A binder for this site on the SMI1/KNR4 family protein from Actinotalea faced a problem of mixed chemistry. The surface was rich in carboxylates, which are costly to strip of water, yet among them lay arginines, exposed hydrophobic side chains and glycine-rich loop backbone. One small protein had to meet all of these at once.

The target sequence was: MTAPGAARMAEVERTLGVSLPEPVRALYRVSDGWYSAAGEWFVIWPLRRLVEGNQDAWELGLPRNLLAFGDDGTGDPFCVDLDDSTDVVVRWNWIDLEVEPQGSVAAFRDEWLR

The starting design, a minibinder of 81 residues, was: MAKRKRKLTTEEKLRLLVEGFLKLVSRQAKKEGRKVEQYYYLIPAAFQGKPEEALSKLSPEDETVKWYYEQFLRKIRRILA

All the structures and binding outcomes that follow were predicted by a model, and none was measured in an experiment.

In the starting complex, the binder's N-terminal loop lay against target residues Ile95, Asp96 and Leu97. Its first helix faced a target helix bearing Glu52, Asp56, Glu59 and Leu60, while its fourth helix ran from the target's Trp45 and Arg49 to the stretch between Asp71 and Asp76. Each step edited the best design so far, called the baseline, and was judged against it.

The first step put leucine in place of Lys13, in the binder's first helix, and the design ranked far lower. Lys13 had rested against the target's Ile95, and after the edit the model could not place the binder with confidence. Leucine might seem a natural partner for isoleucine, but lysine also offers a hydrocarbon stretch, with longer reach and a charged tip that can stay in water. Either property may have mattered.

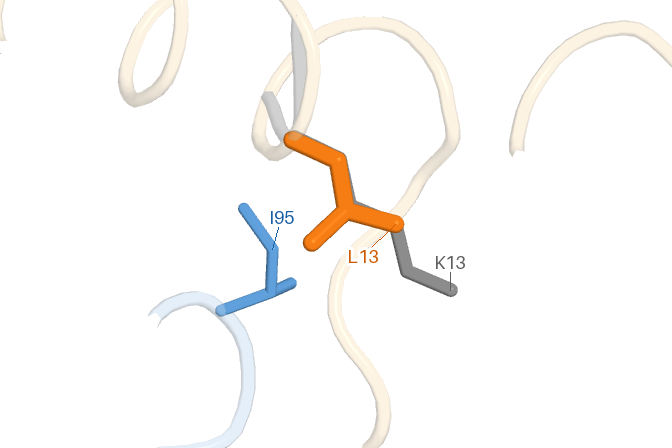
Leucine in place of Lys13 is shown near target Ile95, with the variant laid onto the earlier pose, the old side chain gray, the new one orange and target residues blue. Each close-up shows one of several predicted models, with close polar atoms joined by dashes; the text follows the consensus of the predictions, so the two can differ.

Methionine in place of Arg4, in the binder's N-terminal loop, made binding far less likely by the model. The arginine had hydrogen-bonded to the backbone of the target's Ile95 and lain along Asp96 and Leu97. With methionine, no reliable pose emerged. This side chain is also long and flexible but cannot donate a hydrogen bond, which suggested that length alone was insufficient.

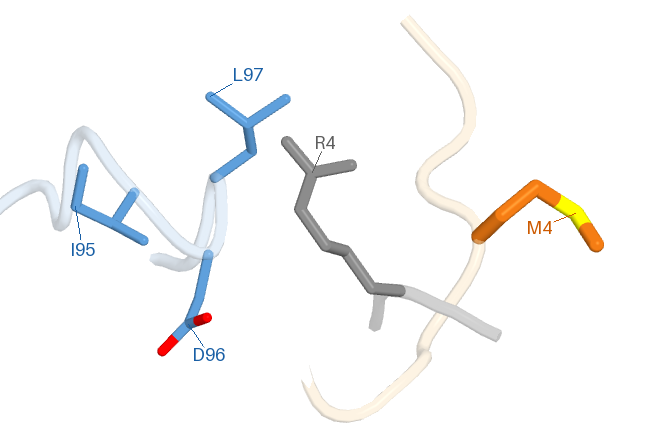
Methionine in place of Arg4 is shown with target residues Ile95, Asp96, Leu97 and Glu98.

With alanine in place of Arg4, the design ranked far below the baseline. Alanine made no lasting contact with the target, giving up both the backbone hydrogen bond and the contact with Asp96 and Leu97. Farther away, the binder's Arg74 lost its hydrogen bond to the backbone of target Gly39. The loop arginine may therefore have helped to seat the binder as a whole.

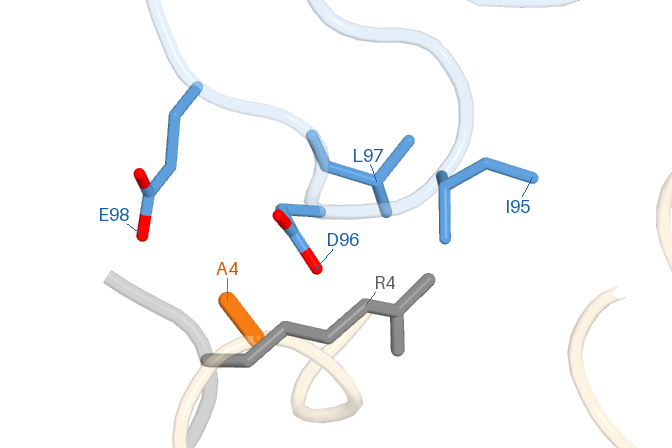
Alanine in place of Arg4 is shown with target residues Ile95, Asp96, Leu97 and Glu98.

Next came isoleucine in place of Lys75, in the binder's fourth helix, and the ranking fell sharply. Lys75 had leaned on the target's Thr74, hydrogen-bonded to it and formed a salt bridge with Asp76. The variant's placement was too uncertain to read contacts from. Isoleucine could supply neither polar interaction, a likely handicap against a loop presenting a hydroxyl and a carboxylate.

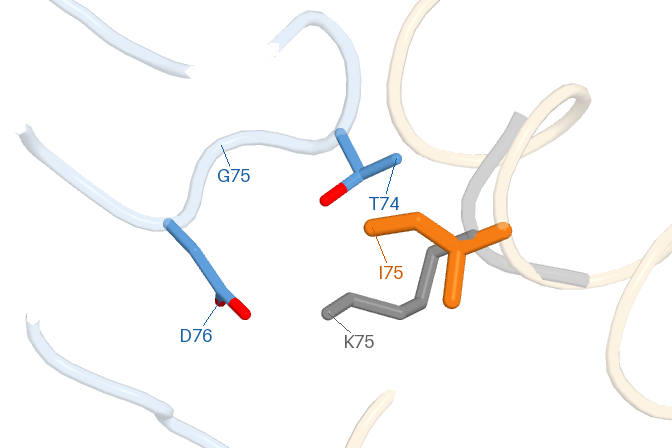
Isoleucine in place of Lys75 is shown with target residues Thr74, Gly75 and Asp76, the variant laid onto the earlier pose.

The following step combined isoleucine in place of Lys23, glutamate in place of Gln28, glycine in place of Glu70 and serine in place of Gln71, and the design ranked higher. In the first helix, Ile23 kept the lysine's contact with target Leu60, now as a wholly nonpolar pairing. Glu28 came near the like charge of target Glu52, where glutamine had made no consistent contact.

In the fourth helix, Gly70 only grazed target Gly73, as the glutamate had. Ser71 still touched target Thr74 but gave up the glutamine's hydrogen bond to Asp71 and its contact with Gly75. The binder's Tyr68 also lost its hydrogen bond to Asp56, and its Arg74 lost those to the backbone of Gly39 and Glu40. These contacts did not readily explain the gain, and no single edit could be credited. All four were carried forward in the new baseline.

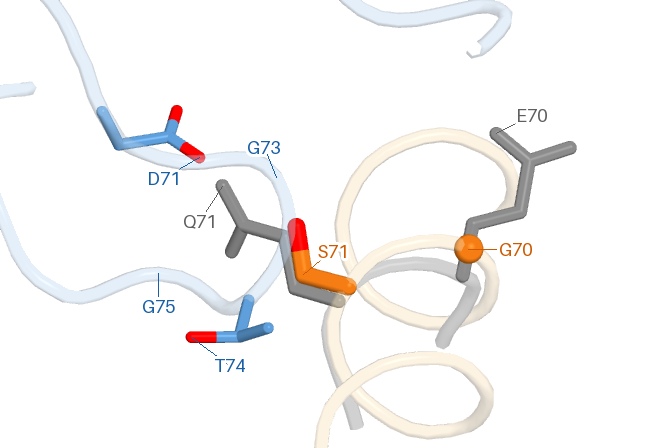
Serine in place of Gln71 and glycine in place of Glu70 are shown with target residues Asp71, Gly73, Thr74 and Gly75.

Lysine in place of Ile76, in the fourth helix, lowered the ranking. Neither side chain held a contact with the target, yet the binder's Glu63 lost its salt bridge to target Arg48, and its Arg78 came away from Thr74. One possibility was that the isoleucine supported the binder's own fold, so that a charge there shifted the helix.

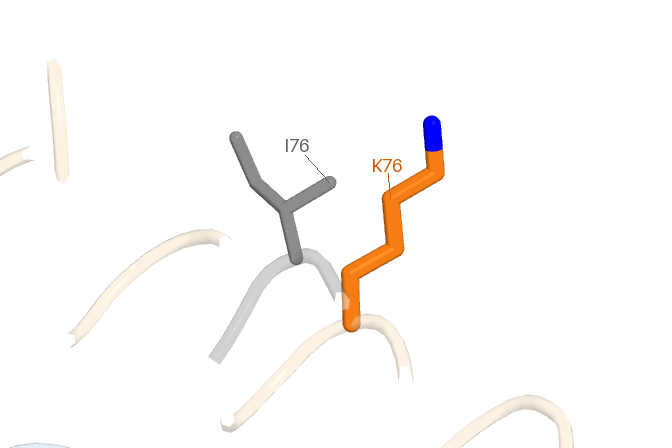
Lysine in place of Ile76 is shown, with no target residue close enough to be drawn.

When tyrosine went in place of Leu8, in the N-terminal loop, the model judged the design much less likely to bind. Leucine had only brushed the target's Ile95, whereas tyrosine settled against it. The fuller contact did not account for the decline, although the larger ring may have disturbed how the loop sat.

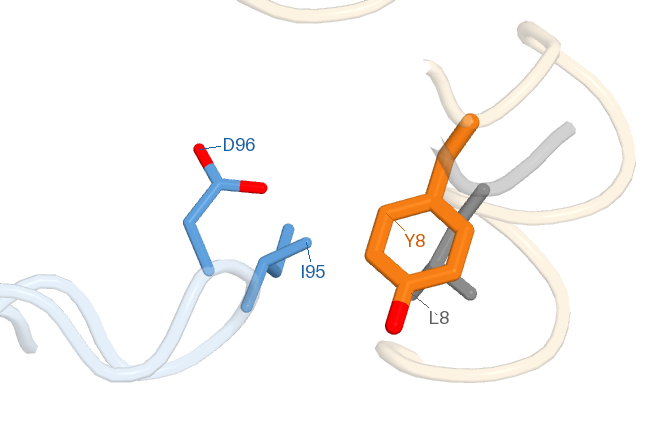
Tyrosine in place of Leu8 is shown with target residues Ile95 and Asp96.

Asparagine in place of Arg4 ranked lower than the baseline. In that baseline, the arginine hydrogen-bonded to the backbone of target Ile95 and touched Leu97. Asparagine kept no regular contact, and the salt bridge from binder Glu63 to target Arg48 disappeared too. An amide can donate hydrogen bonds, but this one was probably too short. Taken with methionine and alanine, it suggested that the position needed reach and a donor together.

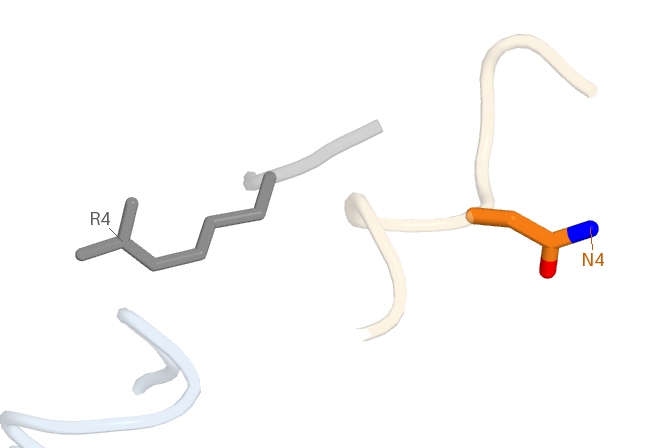
Asparagine in place of Arg4 is shown with the old binder laid onto the new pose and no target residue near enough to be drawn.

Tryptophan in place of Glu63, in the fourth helix, sent the design far down the ranking. The glutamate had formed salt bridges with the target's Arg48 and Arg49, and the indole found no stable contact to replace them. The binder's Thr64 also lost its hydrogen bond to Arg49, and its Arg27 no longer nestled against Asp56. A bulky neutral ring apparently suited this positive patch much less than a carboxylate did.

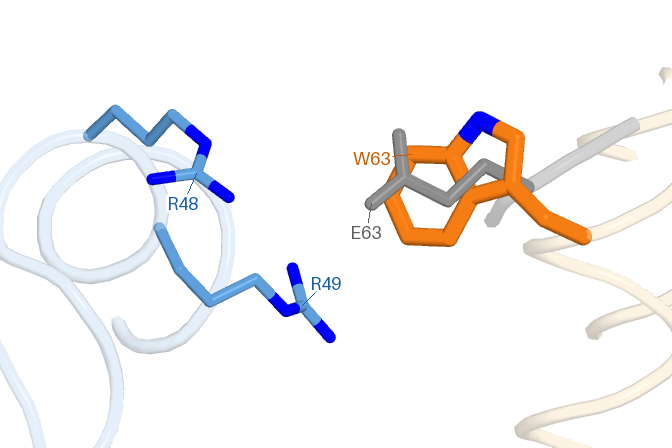
Tryptophan in place of Glu63 is shown with target residues Arg48 and Arg49.

One position along, valine in place of Thr64 left the design less likely to bind, by the model. Threonine had hydrogen-bonded to the target's Arg49, while valine made no persistent contact. The two are nearly the same shape, with a methyl standing in for a hydroxyl, so the missing hydroxyl was the likeliest cause.

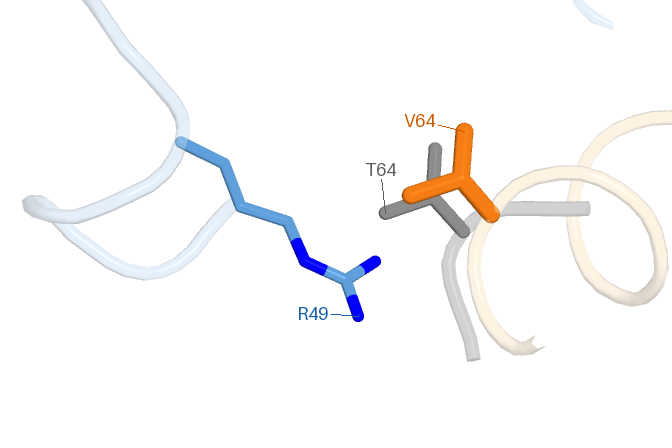
Valine in place of Thr64 is shown with target residue Arg49.

Another step brought together proline in place of Ala2, alanine in place of Ile23, lysine in place of Arg74 and phenylalanine in place of Lys75, and the result ranked far lower. Beforehand, Ala2 had skimmed target Leu97 and Ile23 had met Leu60. Arg74 had lain against target Gly73 and hydrogen-bonded to its backbone, while Lys75 had engaged Thr74 and Asp76. Afterward the model found no dependable pose. Losing the charge at position 75 echoed the earlier isoleucine edit, but the blame could not be assigned among the four.

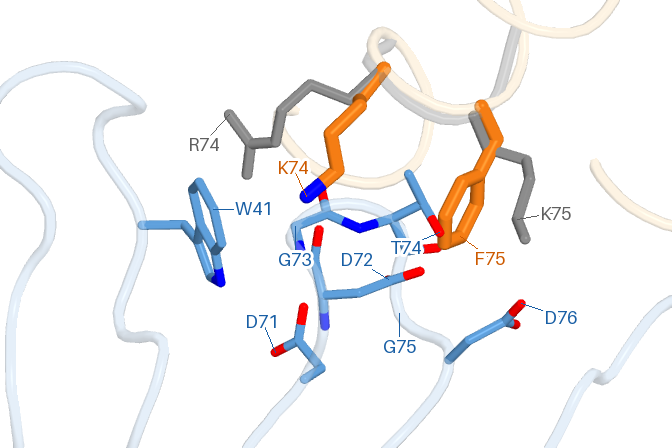
Lysine in place of Arg74 and phenylalanine in place of Lys75 are shown with target Trp41 and Asp71 through Asp76, the variant laid onto the earlier pose.

With lysine in place of Tyr68, in the fourth helix, the design was more likely to bind, by the model. The tyrosine had made only glancing contact with the target's Glu52 and Asp56, whereas lysine formed a salt bridge with Asp56. A flexible positive side chain plausibly fitted this acidic helix face better than a loosely engaged ring.

Neighboring binder residues rearranged as well. Thr64 switched its hydrogen bond from target Arg49 to Glu52, Arg27 shifted its close contact from Asp56 to Glu59, and Trp67 left Phe42. This design became the baseline.

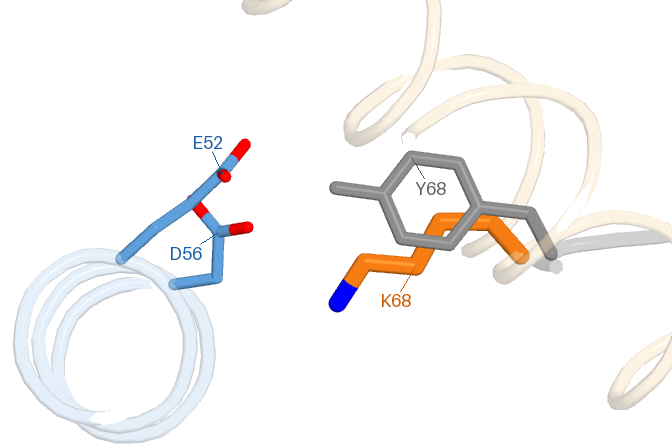
Lysine in place of Tyr68 is shown with target residues Glu52 and Asp56.

Tyrosine in place of Lys75 ranked far lower. The ring touched the target's Thr74, Asp76 and Ile95 and hydrogen-bonded to Asp76, and the binder's Arg78 gained a salt bridge to that same aspartate. Gone, however, were the lysine's own salt bridge and its hydrogen bond to Thr74. As with isoleucine, the result pointed to a need for the charged amine, which broader contact did not replace.

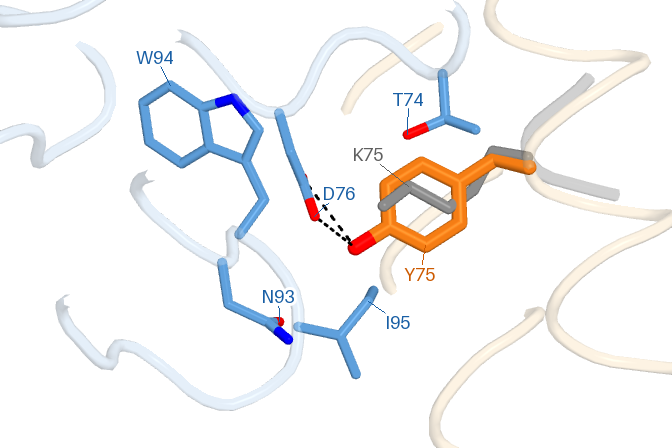
Tyrosine in place of Lys75 is shown with target residues Thr74, Asp76, Asn93, Trp94 and Ile95.

Methionine in place of Ile23 left the ranking about the same. Both side chains rested on the target's Leu60, and the binder's Met1 picked up a contact with Trp92. This exposed leucine seemed to accept either a branched or a straight nonpolar partner. The baseline kept isoleucine.

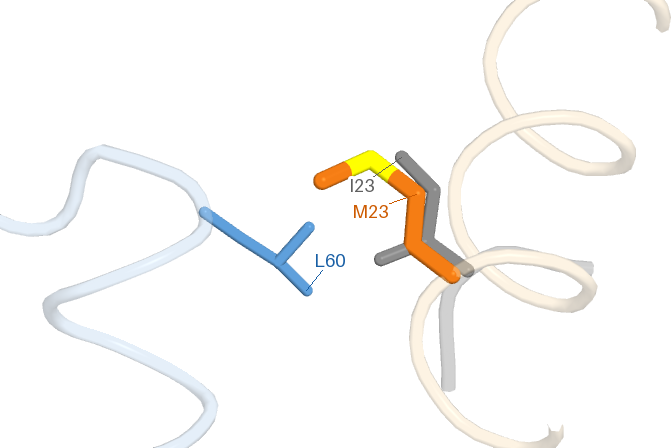
Methionine in place of Ile23 is shown with target residue Leu60.

Serine in place of Thr64 raised the ranking. Threonine had both hydrogen-bonded to the target's Glu52 and pressed against it, and serine kept just the hydrogen bond. Meanwhile the binder's Trp67 gained contact with Glu52, and its Lys68 added a salt bridge to it. Removing the methyl may have let these neighbors close in, while retaining the hydroxyl that valine had lacked. Serine was carried into the baseline.

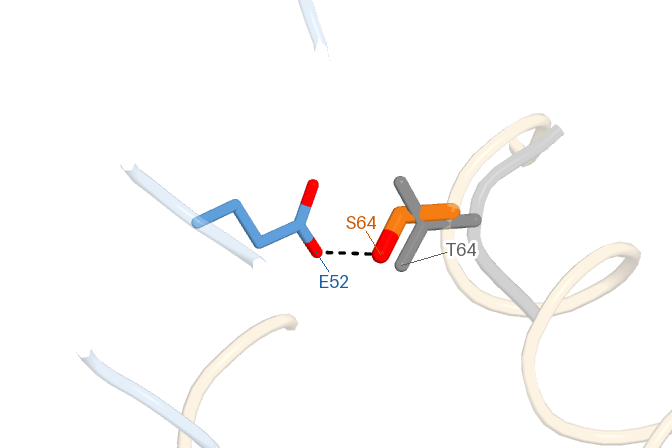
Serine in place of Thr64 is shown with target residue Glu52.

Proline in place of Ala2, this time alone, made no real difference to the ranking. Like alanine, it had only a faint contact with the target's Leu97, so stiffening this end of the loop appeared to matter little. That made it an unlikely sole cause of the earlier fall in which it had taken part. The baseline kept alanine.

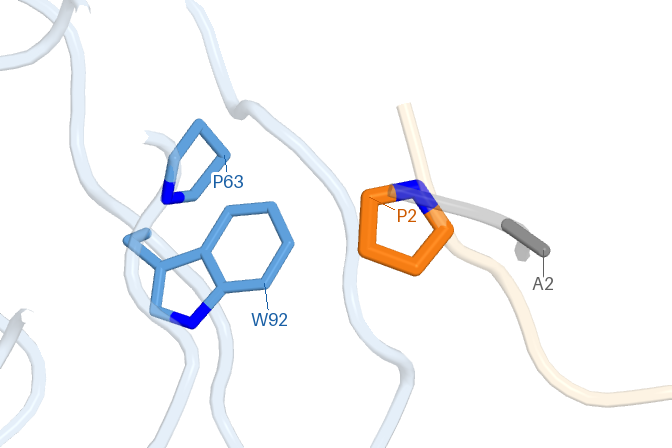
Proline in place of Ala2 is shown with target residues Pro63 and Trp92.

The best design overall was thus the one that introduced Ser64, and it also carried Ile23, Glu28, Lys68, Gly70 and Ser71. It ranked far higher than the starting design, and its predicted interface was confident.

Its sequence was: MAKRKRKLTTEEKLRLLVEGFLILVSREAKKEGRKVEQYYYLIPAAFQGKPEEALSKLSPEDESVKWKYGSFLRKIRRILA

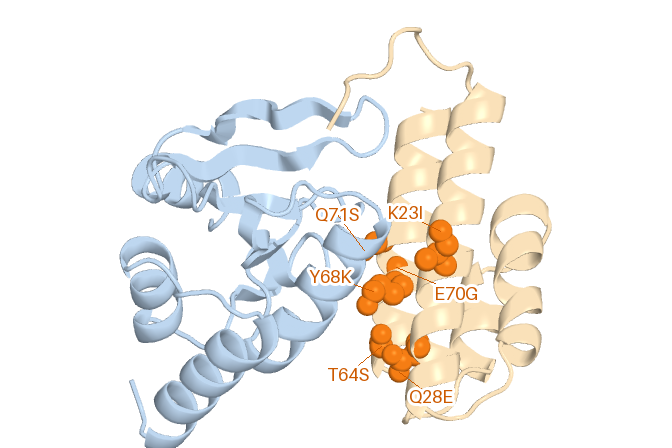
The whole final complex is shown with the target pale blue, the binder pale orange and the side chains that differ from the start as orange spheres.

Above all, the predictions favored long, positive binder side chains that reached particular partners. Arg4 met the target's Ile95 backbone, Lys13 lay against Ile95, Lys75 engaged Thr74 and Asp76, and Lys68 bridged Glu52 and Asp56. The binder's Arg27, Lys31, Arg74 and Arg78 followed the same pattern, though none was tested alone. Position 64 did best with a small hydroxyl-bearing side chain, and position 23 accepted isoleucine or methionine against target Leu60. The binder's Leu24 and Trp67 supplied further nonpolar contact but were never varied.

The predictions disfavored neutral replacements at binder positions 4, 13 and 75, aromatic bulk at 8 and 63, valine at 64 and lysine at 76. Glutamate remained the preferred choice at 63, although it was not among the final contacts. Where this target offered a charge or a hydrogen-bonding group, the model generally favored a well-placed polar partner over added hydrophobic surface.